# Side-chain replacements in a minibinder against a bacterial phosphoribohydrolase

This site on bacterial cytokinin riboside 5'-monophosphate phosphoribohydrolase mixes small hydrophobic side chains, charged groups and glycine-containing loops. A binder must cover the nonpolar surface while compensating polar groups for the water it displaces.

Target sequence: MNACTVYCGSRVGAHPDYLDAASRLGKGLAARGLTLVYGGGNVGLMGALAEAALAAGGCVHGVMPRKLVDREVAHAGLTRLDVVETMHERKQCMIDQGDAYIALPGGIGTLEEIMEVLSWRNIGYFHKPVAFLNVRGIYDGLLEALSVLMREGFIDPEWLGAIVVEQDPDCLLDRLVSDPFPGRSENAPV

Starting 85-residue minibinder: GDDKLTFLDIMKYMVELQNQVKKDPDASMEDWEDALYEVSNAVAGKTFDSAEELKAFLDEVAENSDRISPKMLEMFKAVIDEENQ

Here is the predicted structure of the unmutated complex.
């Protein structure tokens, strides 16, 4: 495992805990020699994540569509910036660069991104770890909704059981490195 | 810490400012989000030795921006002062 793709919100959220978690995750990635792959922005949780990784001496790869580069001055310290032409290309590039995928708190765009990864894993396009950093239980409602779909026969139990969920950034990263498919064998359906 | 103001410190001021703006019935959340976005980009990769240095920098950012009104600038400075007492 060399790189983690992180999806997160561009806003700061209602509580400083979201910023603290983003900052700790960035530092934790750098401390483990893991490259951060993210959306390239300088704002909100994205900004806090990237700043912390860079300040800790980590490698940070941003992926930005050309139309946003002029408005969102790329972080001056990014190790690498991939400029793509479309949002579809941005999503694909971020997926391709990651060995694991982490959802920080965020809005609909963050959910769309992490669910796309989970959908692709479910149909067997790749076999890579997926985690939610469940700060303040922000994803409890989503995880319960997925459990309902599982109980009603629309989601395979092994798909749901293979998602890493932690509230603490360091615990999440330690699990991604040591037990990326909790409660399941490596051959769990994806 | 009390020695330098980091990007994380500045983003936490934005949490407090956002919460204050939500209480103001005359505030445009879209206008405030645009202003905070611009400040985030401007401070990225920087640290500041003091609240006074940060406030002087924000004066410069506001002078070069159509998105940061004098009212917004003063509210941001007030939050910075309150959090650094």
């Amino acid at each position: 495992m060399n790189a983690c793709t992180v999806y997160c919100g561009s806003r700061v959220g209602a509580h400083p805990d979201y910023l603290d978690a983003a900052s700790r995750l960035g530092k934790g990635l750098a401390a483990r020699g893991l490259t951060l792959v993210y959306g390239g922005g300088n704002v909100g949780l994205m900004g806090a994540l990237a700043e912390a990784a860079l300040a800790a001496g980590g490698c940070v790869h941003g992926v930005m569509p050309r139309k946003l580069v002029d408005r969102e001055v790329a972080h001056a310290g990014l190790t690498r910036l991939d400029v793509v032409e479309t949002m579809h290309e941005r999503k694909q590039c971020m997926i391709d660069q990651g060995d694991a995928y982490i959802a920080l708190p965020g809005g609909i765009g963050t959910l769309e991104e992490i669910m796309e990864v989970l959908s692709w894993r479910n149909i067997g396009y790749f076999h890579k770890p997926v985690a939610f950093l469940n700060v303040r239980g922000i994803y409890d409602g989503l995880l319960e909704a997925l459990s309902v779909l599982m109980r009603e026969g629309f989601i395979d139990p092994e798909w749901l059981g293979a998602i890493v969920v932690e509230q603490d950034p360091d615990c999440l990263l330690d699990r991604l490195v040591s037990d990326p498919f909790p409660g399941r064998s490596e051959n769990a359906p994806v | 810490g009390d020695d330098k103001l980091t990007f994380l410190d500045i983003m936490k001021y934005m949490v407090e400012l956002q919460n204050q703006v939500k209480k103001d019935p005359d505030a445009s959340m879209e206008d405030w989000e645009d202003a905070l976005y611009e400040v985030s980009n401007a401070v990225a990769g920087k640290t500041f030795d003091s609240a006074e240095e940060l406030k002087a920098f924000l004066d410069e950012v506001a002078e070069n921006s159509d998105r940061i009104s004098p009212k917004m600038l003063e509210m941001f400075k007030a939050v910075i002062d309150e959090e650094n007492q």

All structures and effects come from computation, not experiment. Each mutant is compared with the parent, the best design so far. Residues belong to the binder unless assigned to the target.

## F to N at position 7, V to R at position 15

The N7/R15 variant, set against the parent, is a far weaker predicted binder. In the parent's first helix, F7 lies against target G47, A48 and E51, and V15 against target V12 and H15. The mutant cannot be placed reliably, plausibly because both hydrophobic contacts become polar.

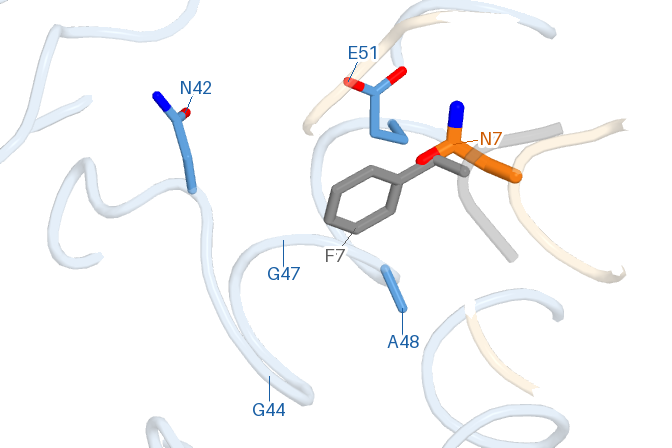
F to N at position 7, overlaid on the parent's pose, with the old side chain gray, the new orange, and target G47, A48 and E51 blue. Dashes in these pictures mark polar contacts in a single prediction; a bond that most other predictions lack is treated as absent in the text.

## V to E at position 15, Q to F at position 18

As a variant of the parent, E15/F18 is predicted to bind far more weakly, with no dependable binding mode. E15 brings charge to a packing position, and F18 cannot reproduce the side-chain hydrogen bond from Q18 to the backbone of target G13.

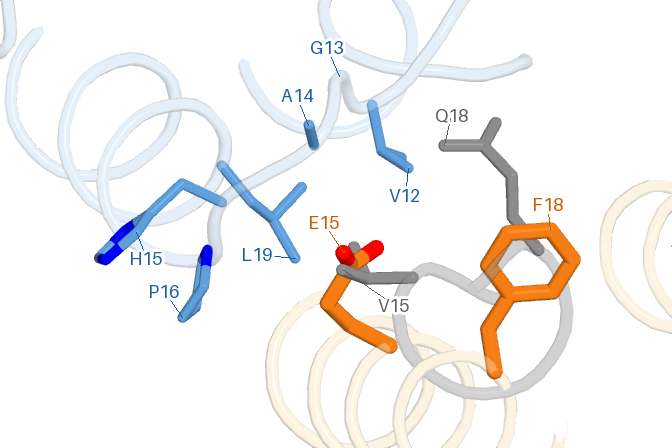
V to E at position 15 and Q to F at position 18, with target V12, G13 and H15.

## M to L at position 14, S to G at position 40, E to N at position 83

These replacements severely compromise predicted affinity. In the parent, M14 grazes target V12, S40 in helix 2 rests on target V43, and E83 in helix 4 makes no lasting contact. The mutant's placement is uncertain, and these modest contacts do not explain the loss.

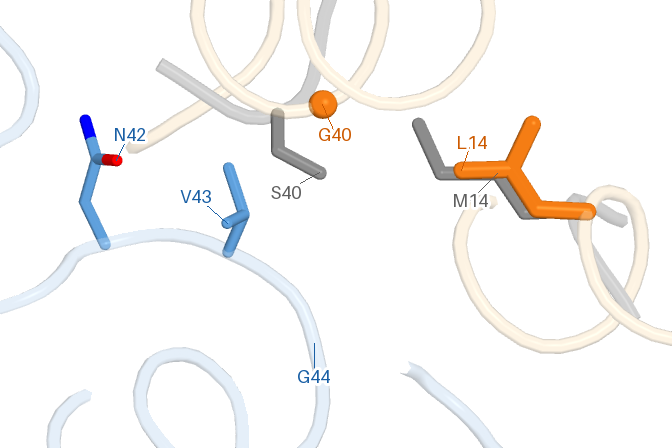
S to G at position 40 and M to L at position 14, with target N42, V43 and G44.

## F to Y at position 7, L to Q at position 36

With Y7 and Q36, predicted binding goes up sharply. Y7 keeps the ring's packing and adds a hydrogen bond to the backbone of target N42, presumably through its hydroxyl. Unlike L36, Q36 lightly reaches target S10, V12, V43 and G44, while W32 settles against target V12. Either replacement may contribute, and both carry forward.

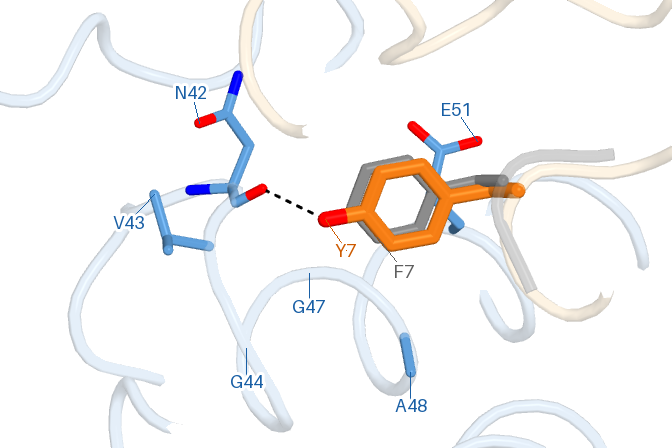
F to Y at position 7, with target N42, G47, A48 and E51.

## L to V at position 8, S to G at position 40

The V8/G40 variant is predicted to be equivalent to the parent, which is retained. The shorter V8 loosens contact with target L19 and S23, and G40 gives up target V43. In possible compensation, Q36 hydrogen-bonds to the backbone of target V12 and meets target V43, while Y37 contacts target R71.

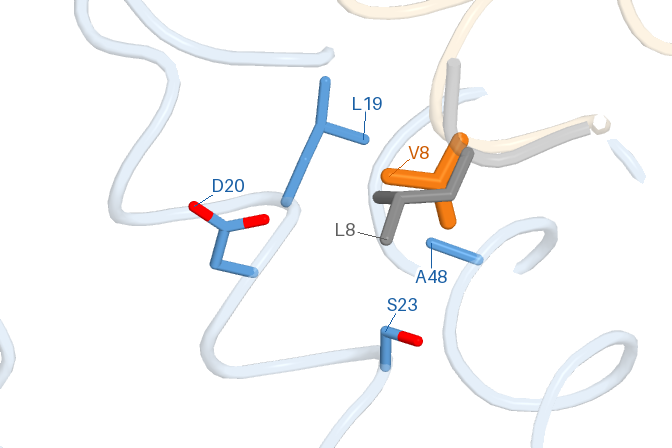
L to V at position 8, with target L19 and S23.

## N to Q at position 19, S to G at position 40

As a variant of the parent, Q19/G40 is a stronger predicted binder and becomes the new parent. N19 only brushes target A14, whereas Q19, one methylene longer, hydrogen-bonds to its backbone. G40 again sacrifices packing, but Y7 and Q36 gain hydrogen bonds to the backbone of target G44 and V12, respectively. Removing the serine side chain may help its neighbours settle.

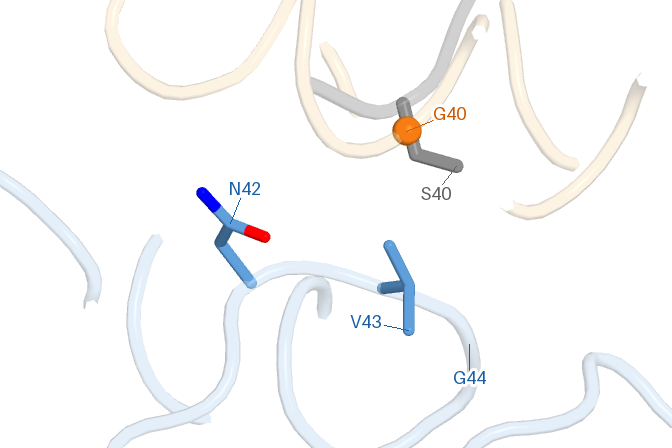
S to G at position 40, with target N42, V43 and G44.

## Q to E at position 19, Q to Y at position 36, K to L at position 77

This combination compromises modelled affinity. E19 loses the bond to target A14, and position 77 stays off the interface. Y36 bonds to the backbone of target S10 and G44 instead of V12, while M11 and W32 lose their packing against target V12. New contacts from D34, Y37 and N41 to target R71 apparently fail to compensate.

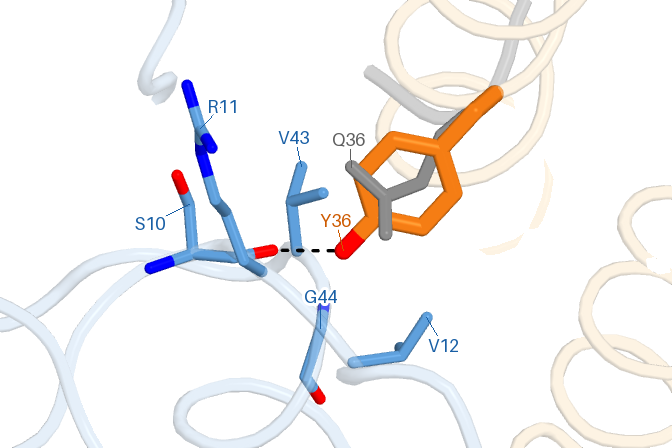
Q to Y at position 36, with target S10, V12, V43 and G44.

## M to L at position 14, N to L at position 84

With L14 and L84, computed binding goes down sharply. Neither position holds a steady target contact before or after. Y7 loses its bond to target G44, but the contacts leave so large a drop unexplained.

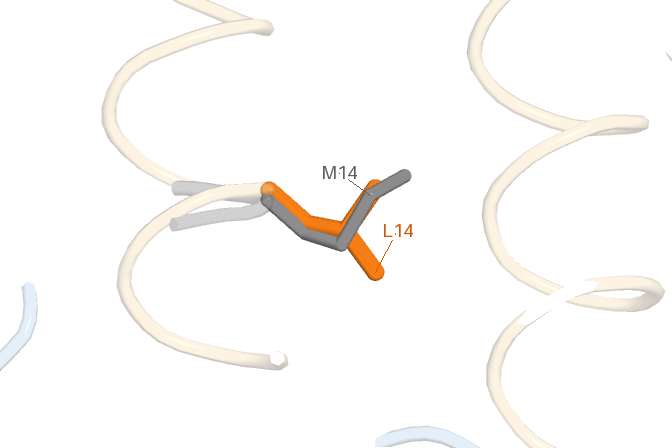
M to L at position 14, with no target residue close enough to draw.

## M to L at position 14, W to F at position 32, A to L at position 35

The L14/F32/L35 variant, set against the parent, is a stronger predicted binder and carries forward. L14 now presses against target V12 as the smaller F32 largely withdraws from it, and L35 stays off the interface. The Y7 bond to target G44 and Y37 packing against target V43 are lost. Since L14 also appears in much weaker mutants, its value probably depends on the accompanying replacements.

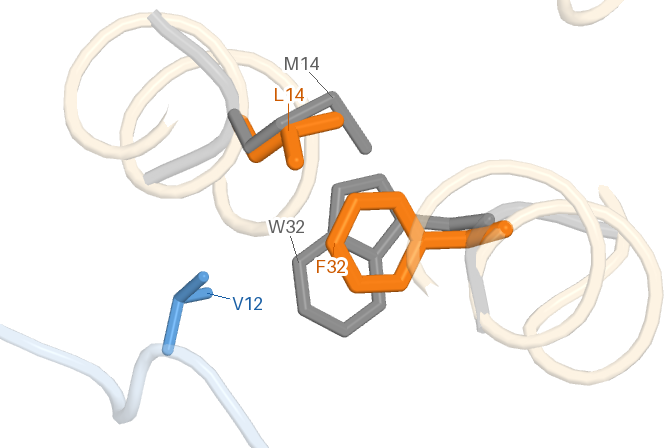
W to F at position 32 and M to L at position 14, with target V12.

## L to R at position 8, E to W at position 33

As a variant of the parent, R8/W33 is expected to bind far more weakly. The charged R8 only skims target L19 and S23, where leucine packs, and W33 exchanges a salt bridge with target R11 for packing. K12 and L14 also slip off target P16 and V12, respectively, suggesting a disturbed first helix despite new contacts from V15 and Q36.

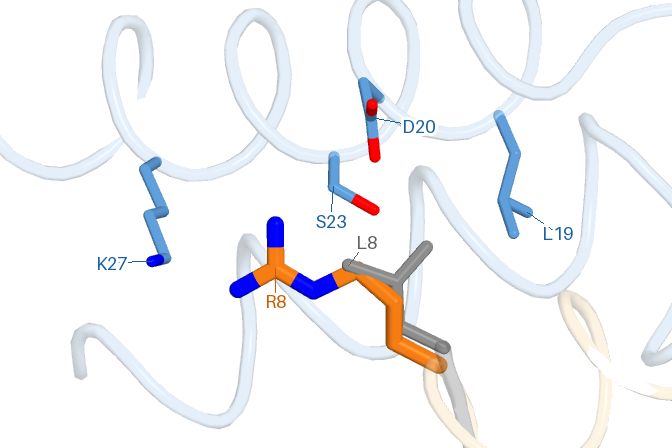
L to R at position 8, with target L19, D20, S23 and K27.

## Y to N at position 7, M to W at position 11, E to W at position 33

These replacements greatly compromise predicted affinity, leaving no reliable complex. N7 removes the ring, W33 removes the charge facing target R11, and W11 may be too bulky where the flexible M11 fits against target V12 and L19.

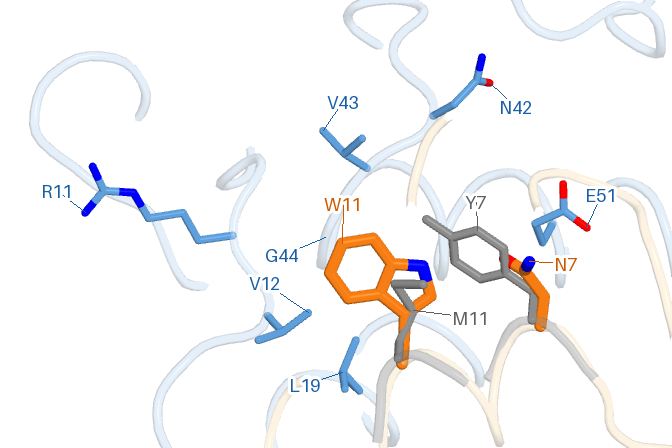
Y to N at position 7 and M to W at position 11, overlaid on the parent's pose, with target V12, L19, N42 and E51.

## M to K at position 11, Q to R at position 36, Y to R at position 37

With K11, R36 and R37, predicted binding falls steeply and the mutant's placement is unresolved. In the parent, M11 covers hydrophobic surface, Q36 lies against target R11 and V12, and Y37 grazes target V43. Burial of K11 and repulsion between R36 and target R11 are plausible costs.

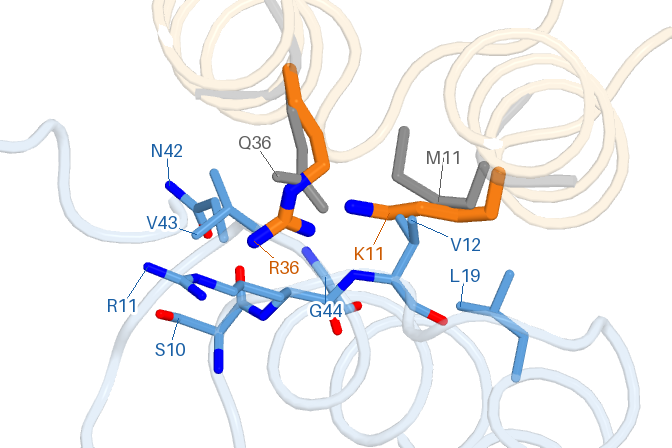
Q to R at position 36 and M to K at position 11, overlaid on the parent's pose, with target R11, V12 and L19.

## Y to Q at position 7, K to H at position 12, G to H at position 40

The Q7/H12/H40 variant is a far weaker predicted binder than the parent, with no trustworthy arrangement on the target. Q7 lacks the aromatic surface, the mostly neutral H12 is unlikely to preserve the K12 salt bridge with target D20, and H40 may crowd target N42 and V43.

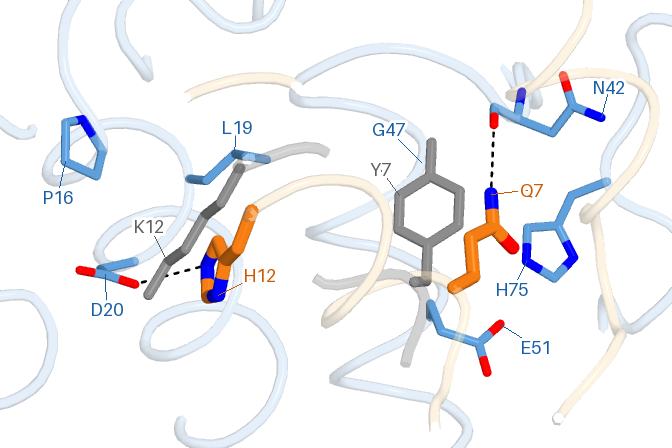
Y to Q at position 7 and K to H at position 12, with target P16, D20, N42 and E51.

## Y to Q at position 37, N to D at position 41

As a variant of the parent, Q37/D41 is a weaker predicted binder. Both helix 2 positions move from glancing contact to packing, Q37 against target V43 and D41 against target V73. These gains do not explain the decline, though shielding polar groups from water may carry a cost.

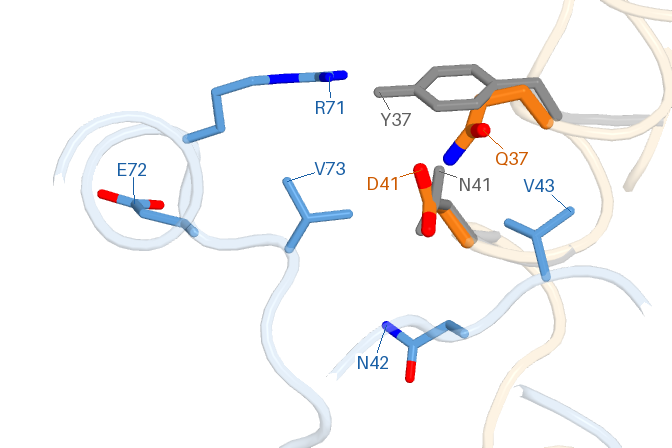
Y to Q at position 37 and N to D at position 41, with target V43, E72 and V73.

## Q to G at position 19, E to F at position 33

These replacements spare predicted affinity, and the parent is retained. G19 loses the hydrogen bond to target A14, and F33 lies against target R11 in place of the salt bridge. Either those polar contacts are dispensable or the new packing offsets their loss.

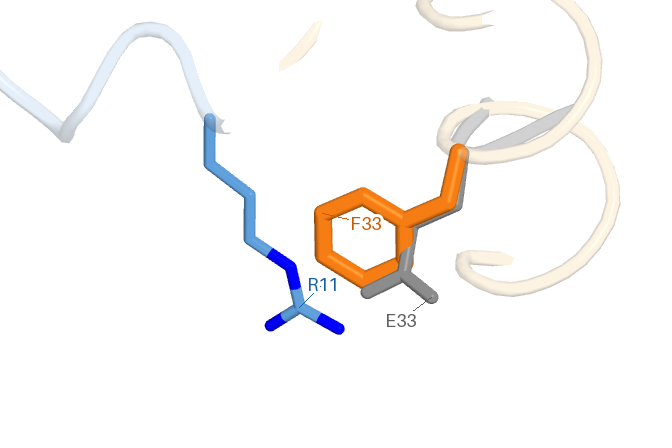
E to F at position 33, with target R11.

## K to V at position 12, N to Q at position 41

With this pair, computed binding goes down sharply, and no convincing complex emerges. In the parent, K12 rests on target P16 and pairs with target D20, whereas N41 only brushes target N42, V43 and V73. Losing the lysine is the likelier cause, although it is not tested alone.

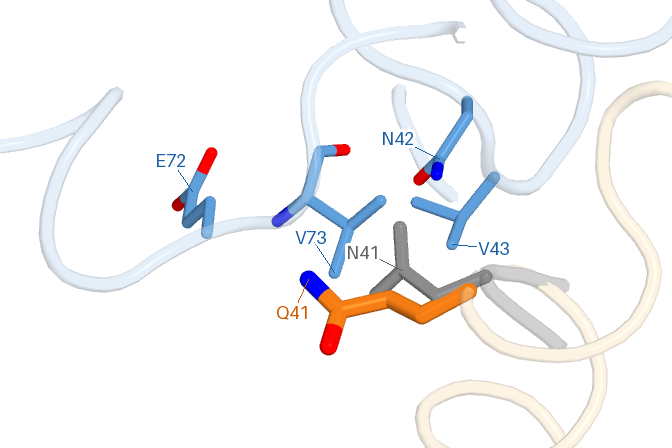
N to Q at position 41, with target N42, V43 and V73.

## The best design and what the target favors

The best design is the L14/F32/L35 mutant, which inherits Y7, Q19, Q36 and G40. It has a confidently modelled interface and is predicted to bind far more strongly than the start.

Final sequence: GDDKLTYLDIMKYLVELQQQVKKDPDASMEDFEDLQYEVGNAVAGKTFDSAEELKAFLDEVAENSDRISPKMLEMFKAVIDEENQ

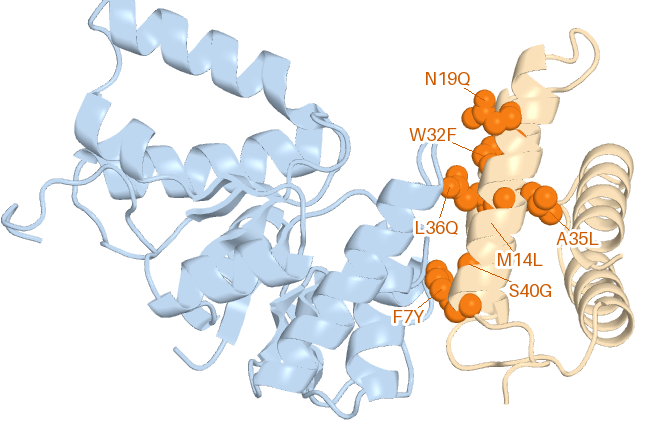
The final complex, with the target pale blue, the binder pale orange, and side chains that differ from the start as orange spheres.

The predictions favor a hydrophobic face on helix 1, with L8, M11, L14 and V15 covering the patch around target V12 and L19. They favor an aromatic ring at position 7 over target G47, A48 and E51, where tyrosine also reaches the backbone of target N42, and a positive charge at position 12 opposite target D20.

Glutamines at positions 18, 19 and 36 suit the backbone of target G13, A14 and V12, respectively. E33 pairs with target R11, and loop residues A44 and G45 meet target N42 and E51. Positions 19 and 33 tolerate at least one joint change, and position 40 accommodates serine or glycine.

Because the replacements come in groups, single-position preferences remain inferences. The predictions disfavor mutants that remove the ring at position 7 or the lysine at position 12, or that put charge at positions 8, 11 or 15. Extra contacts near target R71 and V73 bring no evident gain in predicted binding.